# Reading side-chain changes in a minibinder for a cytochrome c domain

The target is a cytochrome c domain-containing protein from an Acidobacteriota bacterium.

Target sequence: MRIQIAFGVLVVLAAPAHAAQDVPDPSTDREFSAKLTVCNECHGANGVRKNATIPVIGGQPENYLVKQLHDFERGDRHDEVMPWMAKTLTPQELGVAAAYFAKQKWPARSAAAASTPPPPGVAVCQACHAMDFVGARQADGTAAPRLAGQGYQYLVEAMRRFAEGERKNNDIMTKMMGAMSPADREAMARYLSGL

Starting minibinder: MDSEDQLLEAKITLKAMLALKDFYMKDPGGKISENNRKSLLEFVTFYRKRLLKLMKENKLIREDKEIQEKKKELEEFIEWLKKR

This is the structural model for those sequences.
């Protein structure tokens, strides 16, 4: 009997099944569940509360959330708090957290939200953020975030950080915000927050 | 950002950090990976320093009894993280 196990060809290490073994599950991973609880303490249940400069993240495009968490972790996006939070996530936890928040419903429009006329130049913003400002996937696989109904103070601060070079994690946004005066940025933020 | 908004953000941020304290320090005593311990220690130490600055600059924060109580809990968490 010389038919050994000439199976050297059968051994194919191909398999997405190995990736599934490392997916964190908050129902069984109590440390990951605690990390999600921390997200909700600042961003509200399901990420849908806006407070001062803390943005709504529930209902944002998943690819946007993934990119921002990576950019915080790497130091490509500055903030006093979010870089430290992002560093506590494993790569797998980051992906699951982004997916979790992306599928939440964006909060209902506040009854107190004021409407303002669209500022001049709003159509340029709509090219990437969608006509209704709900965000859109970009051709390069990234996403422009939802702006409609985002917190006013967050929008003003985010636009200022792009304009002044504190936030450089998107070259197009840096260029566009840099071309707007502070007053024009504030008018745009007021319009967007009221949608 | 006005003084009341700063107070609200400080309370929210402290509550989030103390949720981690409650998880790790509760019965039966939390296991924490060395990587997570180091990251959390840096985080809570940085925020304690920011909180002291906010208390210096904002009377509402400085005089708030909930802030004062939660700052003590944050300091307990920092000491716990140092010793793990």
């Amino acid at each position: 009997m010389r038919i050994q196990i000439a199976f050297g060809v059968l051994v194919v290490l191909a398999a997405p099944a190995h990736a599934a073994q490392d997916v964190p599950d908050p129902s069984t991973d109590r440390e990951f569940s605690a990390k999600l609880t921390v997200c909700n303490e600042c961003h509200g249940a399901n990420g849908v509360r806006k407070n001062a400069t803390i943005p709504v993240i529930g209902g944002q495009p998943e690819n946007y959330l993934v990119k921002q968490l990576h950019d915080f972790e790497r130091g490509d996006r500055h903030d006093e708090v979010m870089p430290w939070m992002a560093k506590t996530l494993t790569p797998q936890e980051l992906g699951v957290a982004a997916a979790y928040f992306a599928k939440q419903k964006w909060p209902a429009r506040s009854a107190a939200a004021a409407s303002t006329p669209p500022p001049p130049g709003v159509a340029v913003c709509q090219a990437c953020h969608a006509m209704d400002f709900v965000g859109a996937r970009q051709a390069d696989g990234t996403a422009a975030p939802r702006l409609a109904g985002q917190g006013y103070q967050y929008l003003v601060e985010a636009m200022r950080r792009f304009a002044e070079g504190e936030r450089k994690n998107n070259d197009i946004m840096t260029k566009m915000m840099g071309a707007m005066s502070p007053a024009d940025r504030e008018a745009m933020a007021r319009y967007l927050s009221g949608l | 950002m006005d003084s009341e908004d700063q107070l609200l953000e400080a309370k929210i941020t402290l509550k989030a950090m103390l949720a981690l304290k409650d998880f790790y320090m509760k019965d039966p005593g939390g296991k924490i990976s060395e990587n997570n311990r180091k990251s959390l220690l840096e985080f809570v130490t940085f925020y304690r320093k920011r909180l002291l600055k906010l208390m210096k600059e904002n009377k509402l924060i400085r005089e708030d009894k909930e802030i004062q109580e939660k700052k003590k809990e944050l300091e307990e968490f920092i000491e716990w993280l140092k010793k793990r």

Every complex described here is a model, and every binding outcome is predicted from it rather than measured.

## 1. Y24F

The binder's Y24, in helix 1, lies against target E31 and hydrogen-bonds to it. Phenylalanine removes only its hydroxyl.

The mutant scores far above the starting design and becomes the running best. F24 touches target E31 and A34, while binder L20 gains contact with A34 and binder D27 forms a salt bridge with target R30. Giving up the hydrogen bond probably lets the ring and its neighbours settle more comfortably.

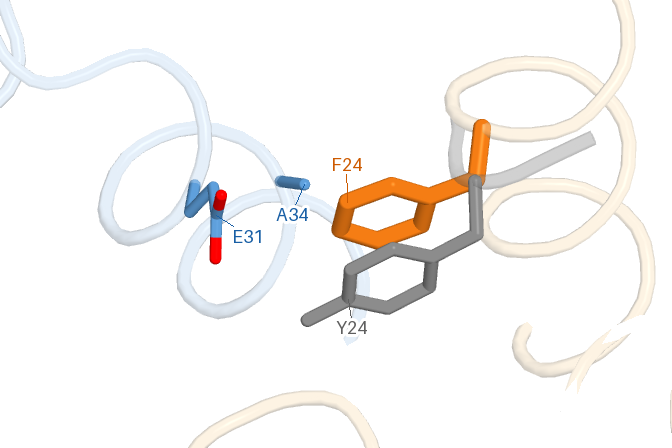
Y24F beside target E31 and A34, with the old side chain gray, the new one orange and target residues blue. Throughout, dashed lines are the polar contacts of just the one model drawn; the text follows the consensus of the predictions, so the two can differ.

## 2. I12L

In helix 1, binder I12 nestles against target C42, N51 and I54. Leucine is the same size but branches farther from the backbone.

This mutant scores below the running best. L12 keeps C42 and N51 but loses I54, suggesting that isoleucine's shape fills this patch better.

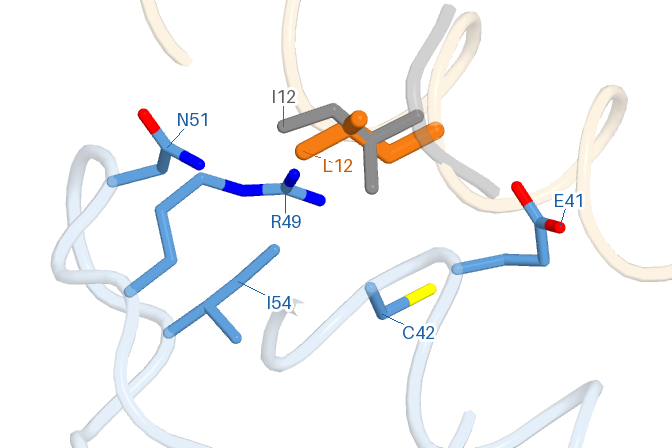
I12L with target C42, N51, I54 and nearby residues.

## 3. F43I

Binder F43, in helix 2, sits among target V81, W84, M85 and T88. Isoleucine keeps the position hydrophobic without a ring.

The result falls far below the running best, and the binder has no reliable placement on the target. The broad ring probably anchors a patch that isoleucine cannot span.

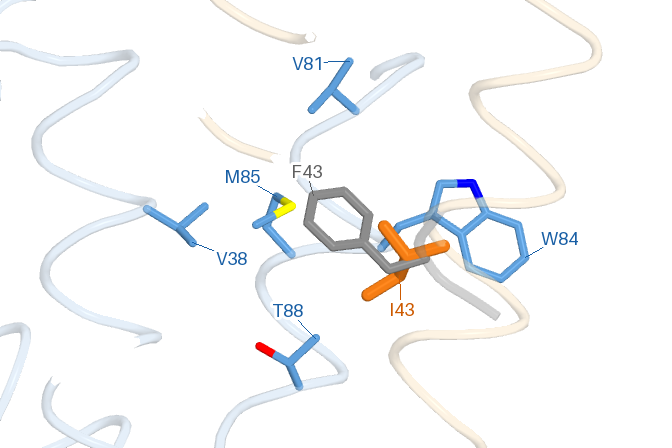
F43I among target V38, V81, W84, M85 and T88.

## 4. F46M

A turn farther along helix 2, binder F46 rests against target W84. Methionine offers a flexible nonpolar chain instead.

The mutant scores about level with the running best and is not kept. M46 still meets W84, so this contact apparently does not require an aromatic ring.

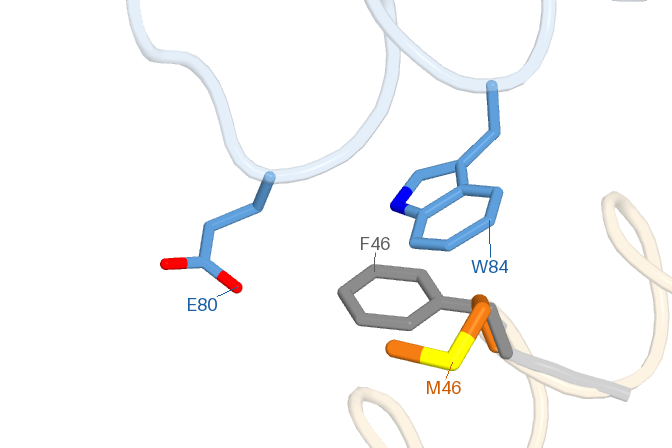
F46M near target E80 and W84.

## 5. E9N

From helix 1, binder E9 touches A52 and I54 in a target loop and hydrogen-bonds to the backbone and side chain of target T53. Asparagine is shorter and neutral.

It scores far below the running best. N9 retains only hydrogen bonding to T53, probably lacking the reach and the carboxylate to engage the loop fully.

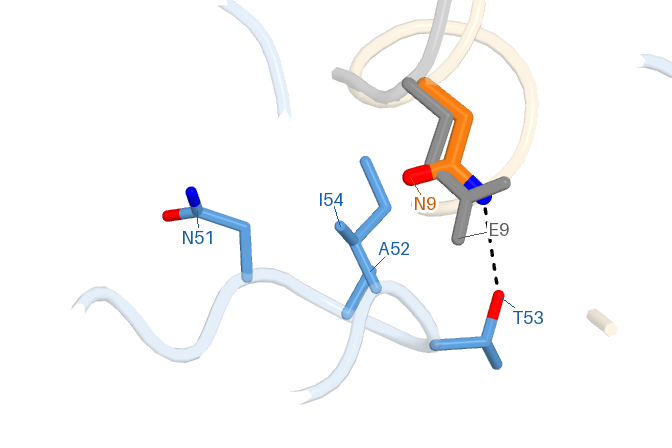
E9N beside target N51, A52, T53 and I54.

## 6. F46I

Binder F46, the helix 2 ring against target W84, now becomes isoleucine.

This mutant lands far below the running best. I46 still touches W84, so the contacts do not explain the drop. Since methionine is tolerated, branching next to the backbone may spoil the fit or strain the helix.

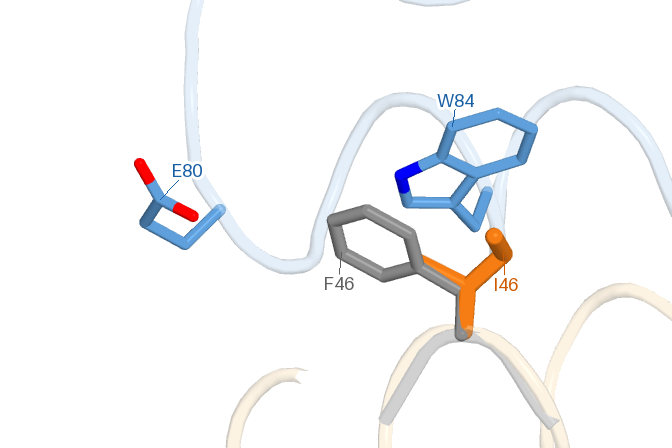
F46I with target E80 and W84.

## 7. K15Y

Binder K15, in helix 1, forms a salt bridge with target E41. Tyrosine substitutes an uncharged ring.

The mutation puts the design far below the running best. Y15 finds no consistent partner, and binder A16 also loses touch with E41. Charge pairing likely holds this stretch of helix against the target.

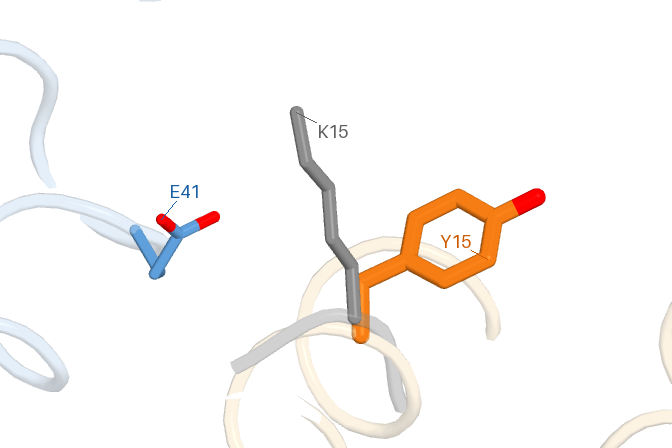
K15Y opposite target E41.

## 8. E9Y

Tyrosine next replaces binder E9, which hydrogen-bonds to target T53 between A52 and I54.

The mutant scores far below the running best, and its bound arrangement is uncertain. A bulky phenol presumably cannot reproduce the carboxylate's hydrogen bonds to the loop.

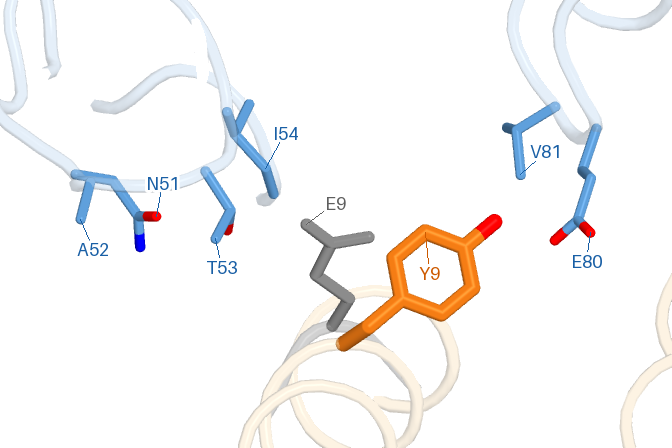
E9Y near target N51 through I54, E80 and V81.

## 9. E42H

Binder E42, in helix 2, only grazes target W84. Histidine exchanges its negative charge for a small ring.

The design drops far below the running best. H42 lies against W84, and binder K31 gains a backbone hydrogen bond to target R30. These gains leave the decline unexplained: added contacts need not improve predicted binding.

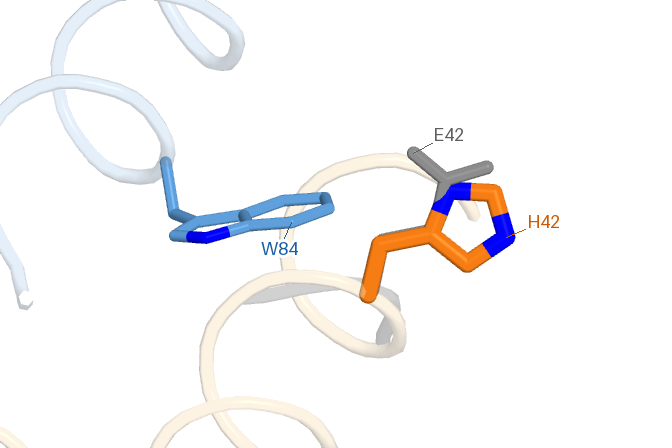
E42H next to target W84.

## 10. R50Y

In helix 2, binder R50 lies along target E80 and forms a salt bridge with it. Tyrosine offers a neutral, flatter surface.

The mutant scores above the running best, so R50Y is carried forward with Y24F. Y50 stays against E80 without the charge pair. A ring may cover this spot with less loss of freedom than a flexible arginine.

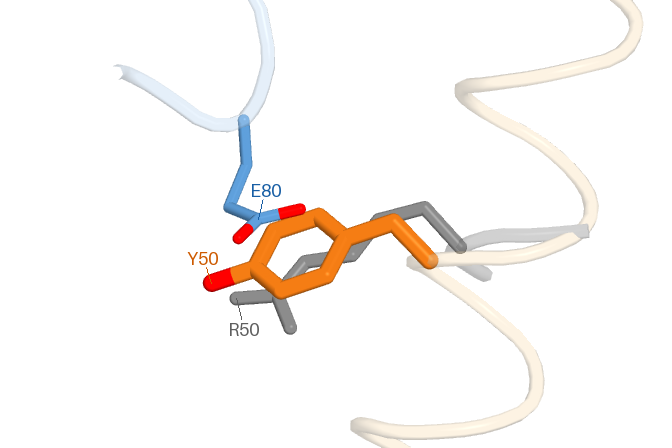
R50Y beside target E80.

## 11. S33Y

S33, in the binder's loop, hydrogen-bonds to target E31 through both backbone and side chain. Tyrosine carries its hydroxyl much farther out.

This scores far below the running best, with no dependable model of the complex. Serine's small size probably allows the close approach that those bonds need.

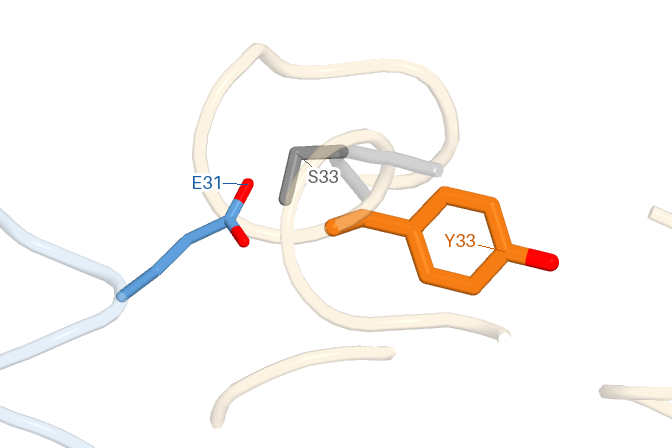
S33Y near target E31, with the mutant laid onto the earlier design's pose.

## 12. E9H

Binder E9 now touches target A52, T53 and I54, still hydrogen-bonding to T53. Histidine brings a polar ring to this helix 1 position.

The mutant comes in below the running best. H9 touches only I54, and the hydrogen bonds disappear. As with asparagine and tyrosine, glutamate's combination of reach and acceptor oxygens seems hard to replace.

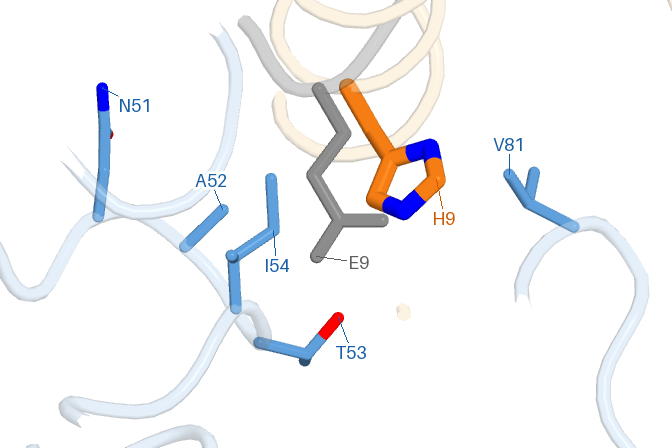
E9H with target N51 through I54 and V81.

## 13. F24Y

Binder F24 contacts target E31 and A34. This mutation restores the original hydroxyl, now with binder Y50 present.

The reversion scores far below the running best. Y24 regains its hydrogen bond to E31, but both it and binder L20 lose A34. This supports the idea that nonpolar fit matters more here than that bond.

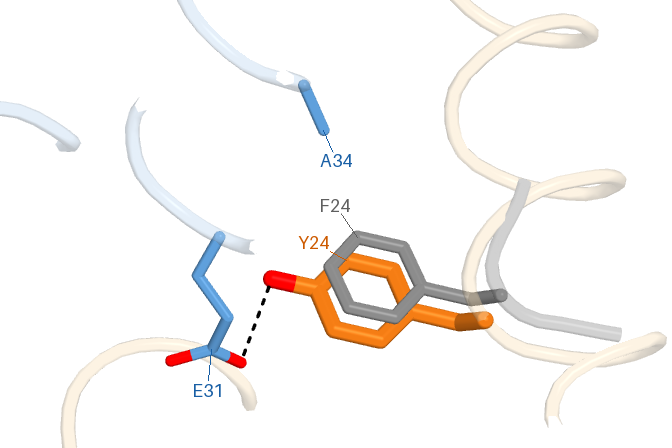
F24Y beside target E31 and A34.

## 14. A16P

Binder A16 faces target E41 from within helix 1. Proline ties the side chain back onto the backbone nitrogen.

The outcome is far below the running best, and the binder cannot be placed with confidence. Lacking a backbone amide hydrogen, proline likely distorts the helix that presents the neighbouring interface residues.

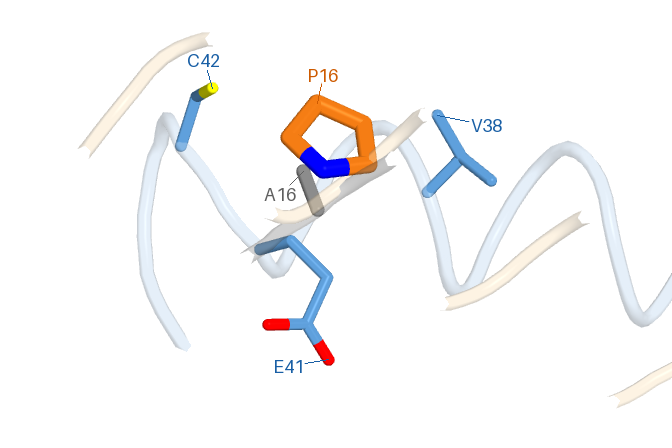
A16P near target V38, E41 and C42.

## 15. Y50W

Binder Y50 leans on target E80 from helix 2. Tryptophan enlarges the aromatic surface and removes the hydroxyl.

It scores below the running best. W50 still meets E80, so the contacts offer no clear cause. Tyrosine's smaller ring may simply fit better.

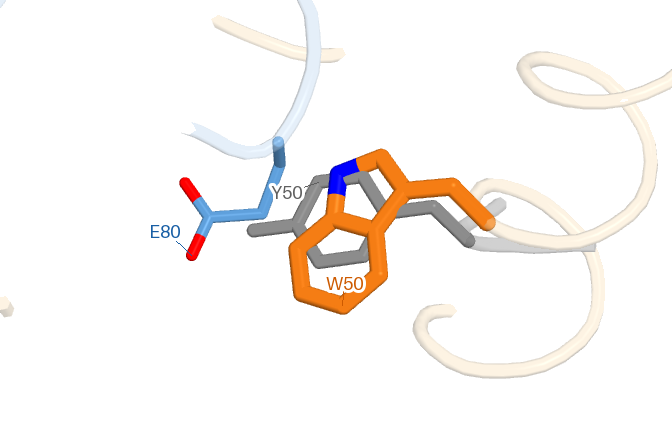
Y50W alongside target E80.

## 16. F46H

Binder F46 still rests against target W84. Histidine keeps a flat ring and adds polar nitrogens.

Scoring above the running best, this mutant takes its place, and F46H joins Y24F and R50Y. H46 remains against W84 while hydrogen-bonding to it and to the backbone and side chain of target E80. The gain probably comes from adding polar bonds while preserving the packing.

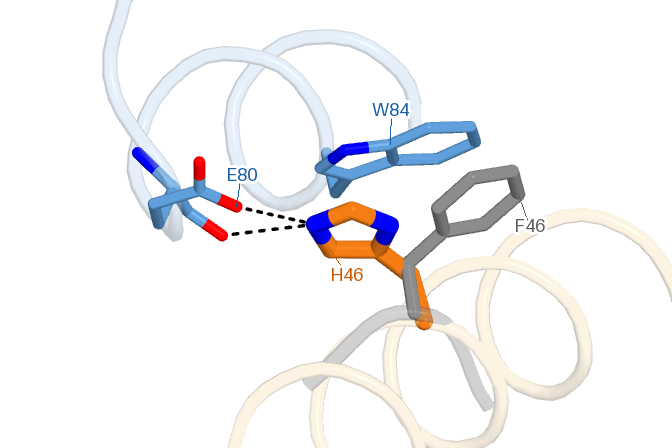
F46H with target E80 and W84.

## 17. F43I

Binder F43 now contacts target V38 as well as V81, W84, M85 and T88. Isoleucine replaces it again, this time with binder H46 and Y50 nearby.

Once more the mutant scores far below the running best and lacks a trustworthy placement. The changes along helix 2 apparently cannot compensate for losing this ring.

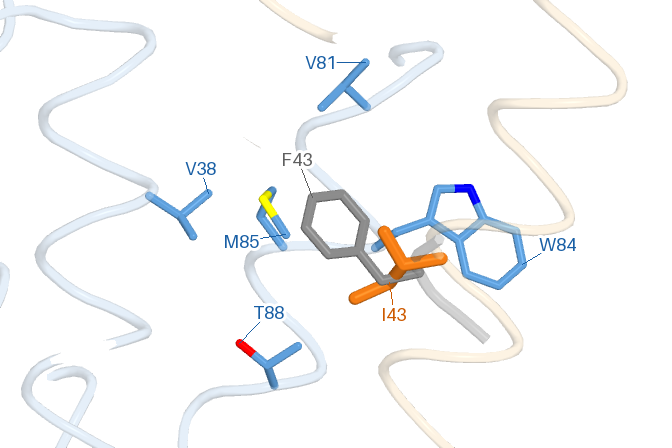
F43I surrounded by target V38, V81, W84, M85 and T88.

## 18. L40H

Binder L40, in helix 2, touches target T88. Histidine makes the position more polar.

The mutant roughly ties with the running best, and leucine stays. H40 only brushes T88, while contacts elsewhere are both gained and lost. Close packing from this position seems dispensable.

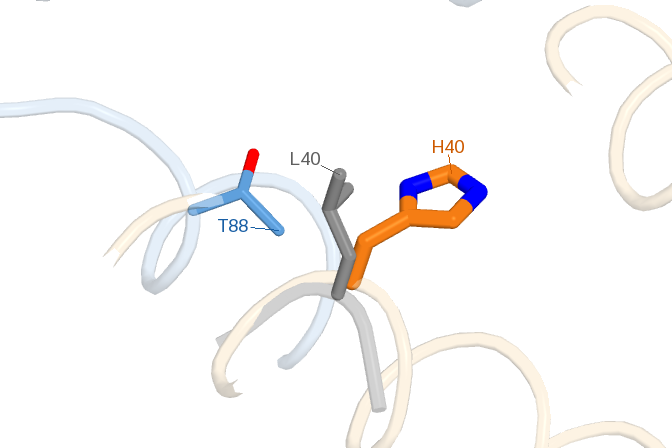
L40H next to target T88.

## What the predictions favor

The best design overall carries Y24F, R50Y and F46H. It scores far above the start and has a confidently predicted interface.

Final sequence: MDSEDQLLEAKITLKAMLALKDFFMKDPGGKISENNRKSLLEFVTHYRKYLLKLMKENKLIREDKEIQEKKKELEEFIEWLKKR

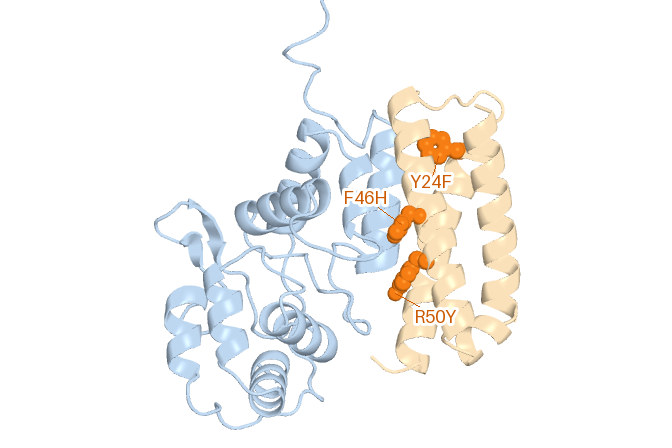
The final complex, with the target pale blue, the binder pale orange and the side chains changed by Y24F, F46H and R50Y as orange spheres.

On binder helix 1, the predictions favor glutamate at 9 to hydrogen-bond with target T53, isoleucine at 12 to reach target I54, and lysine at 15 to pair with target E41. At binder position 24, they prefer phenylalanine to tyrosine beside target E31, whose hydrogen-bonding partners include the small S33 in the binder's loop.

On binder helix 2, they favor phenylalanine at 43 in the hydrophobic patch around target V81, W84 and M85, histidine at 46 to link target W84 and E80, and tyrosine at 50 against E80. Binder position 40 accepts either leucine or histidine.

The predictions argue against proline at binder position 16, isoleucine at 43 or 46, tyrosine at 15 or 33, histidine at 42, tryptophan at 50, and every tested replacement for E9. Overall, they favor hydrogen bonds and charge pairs where these accompany a close fit.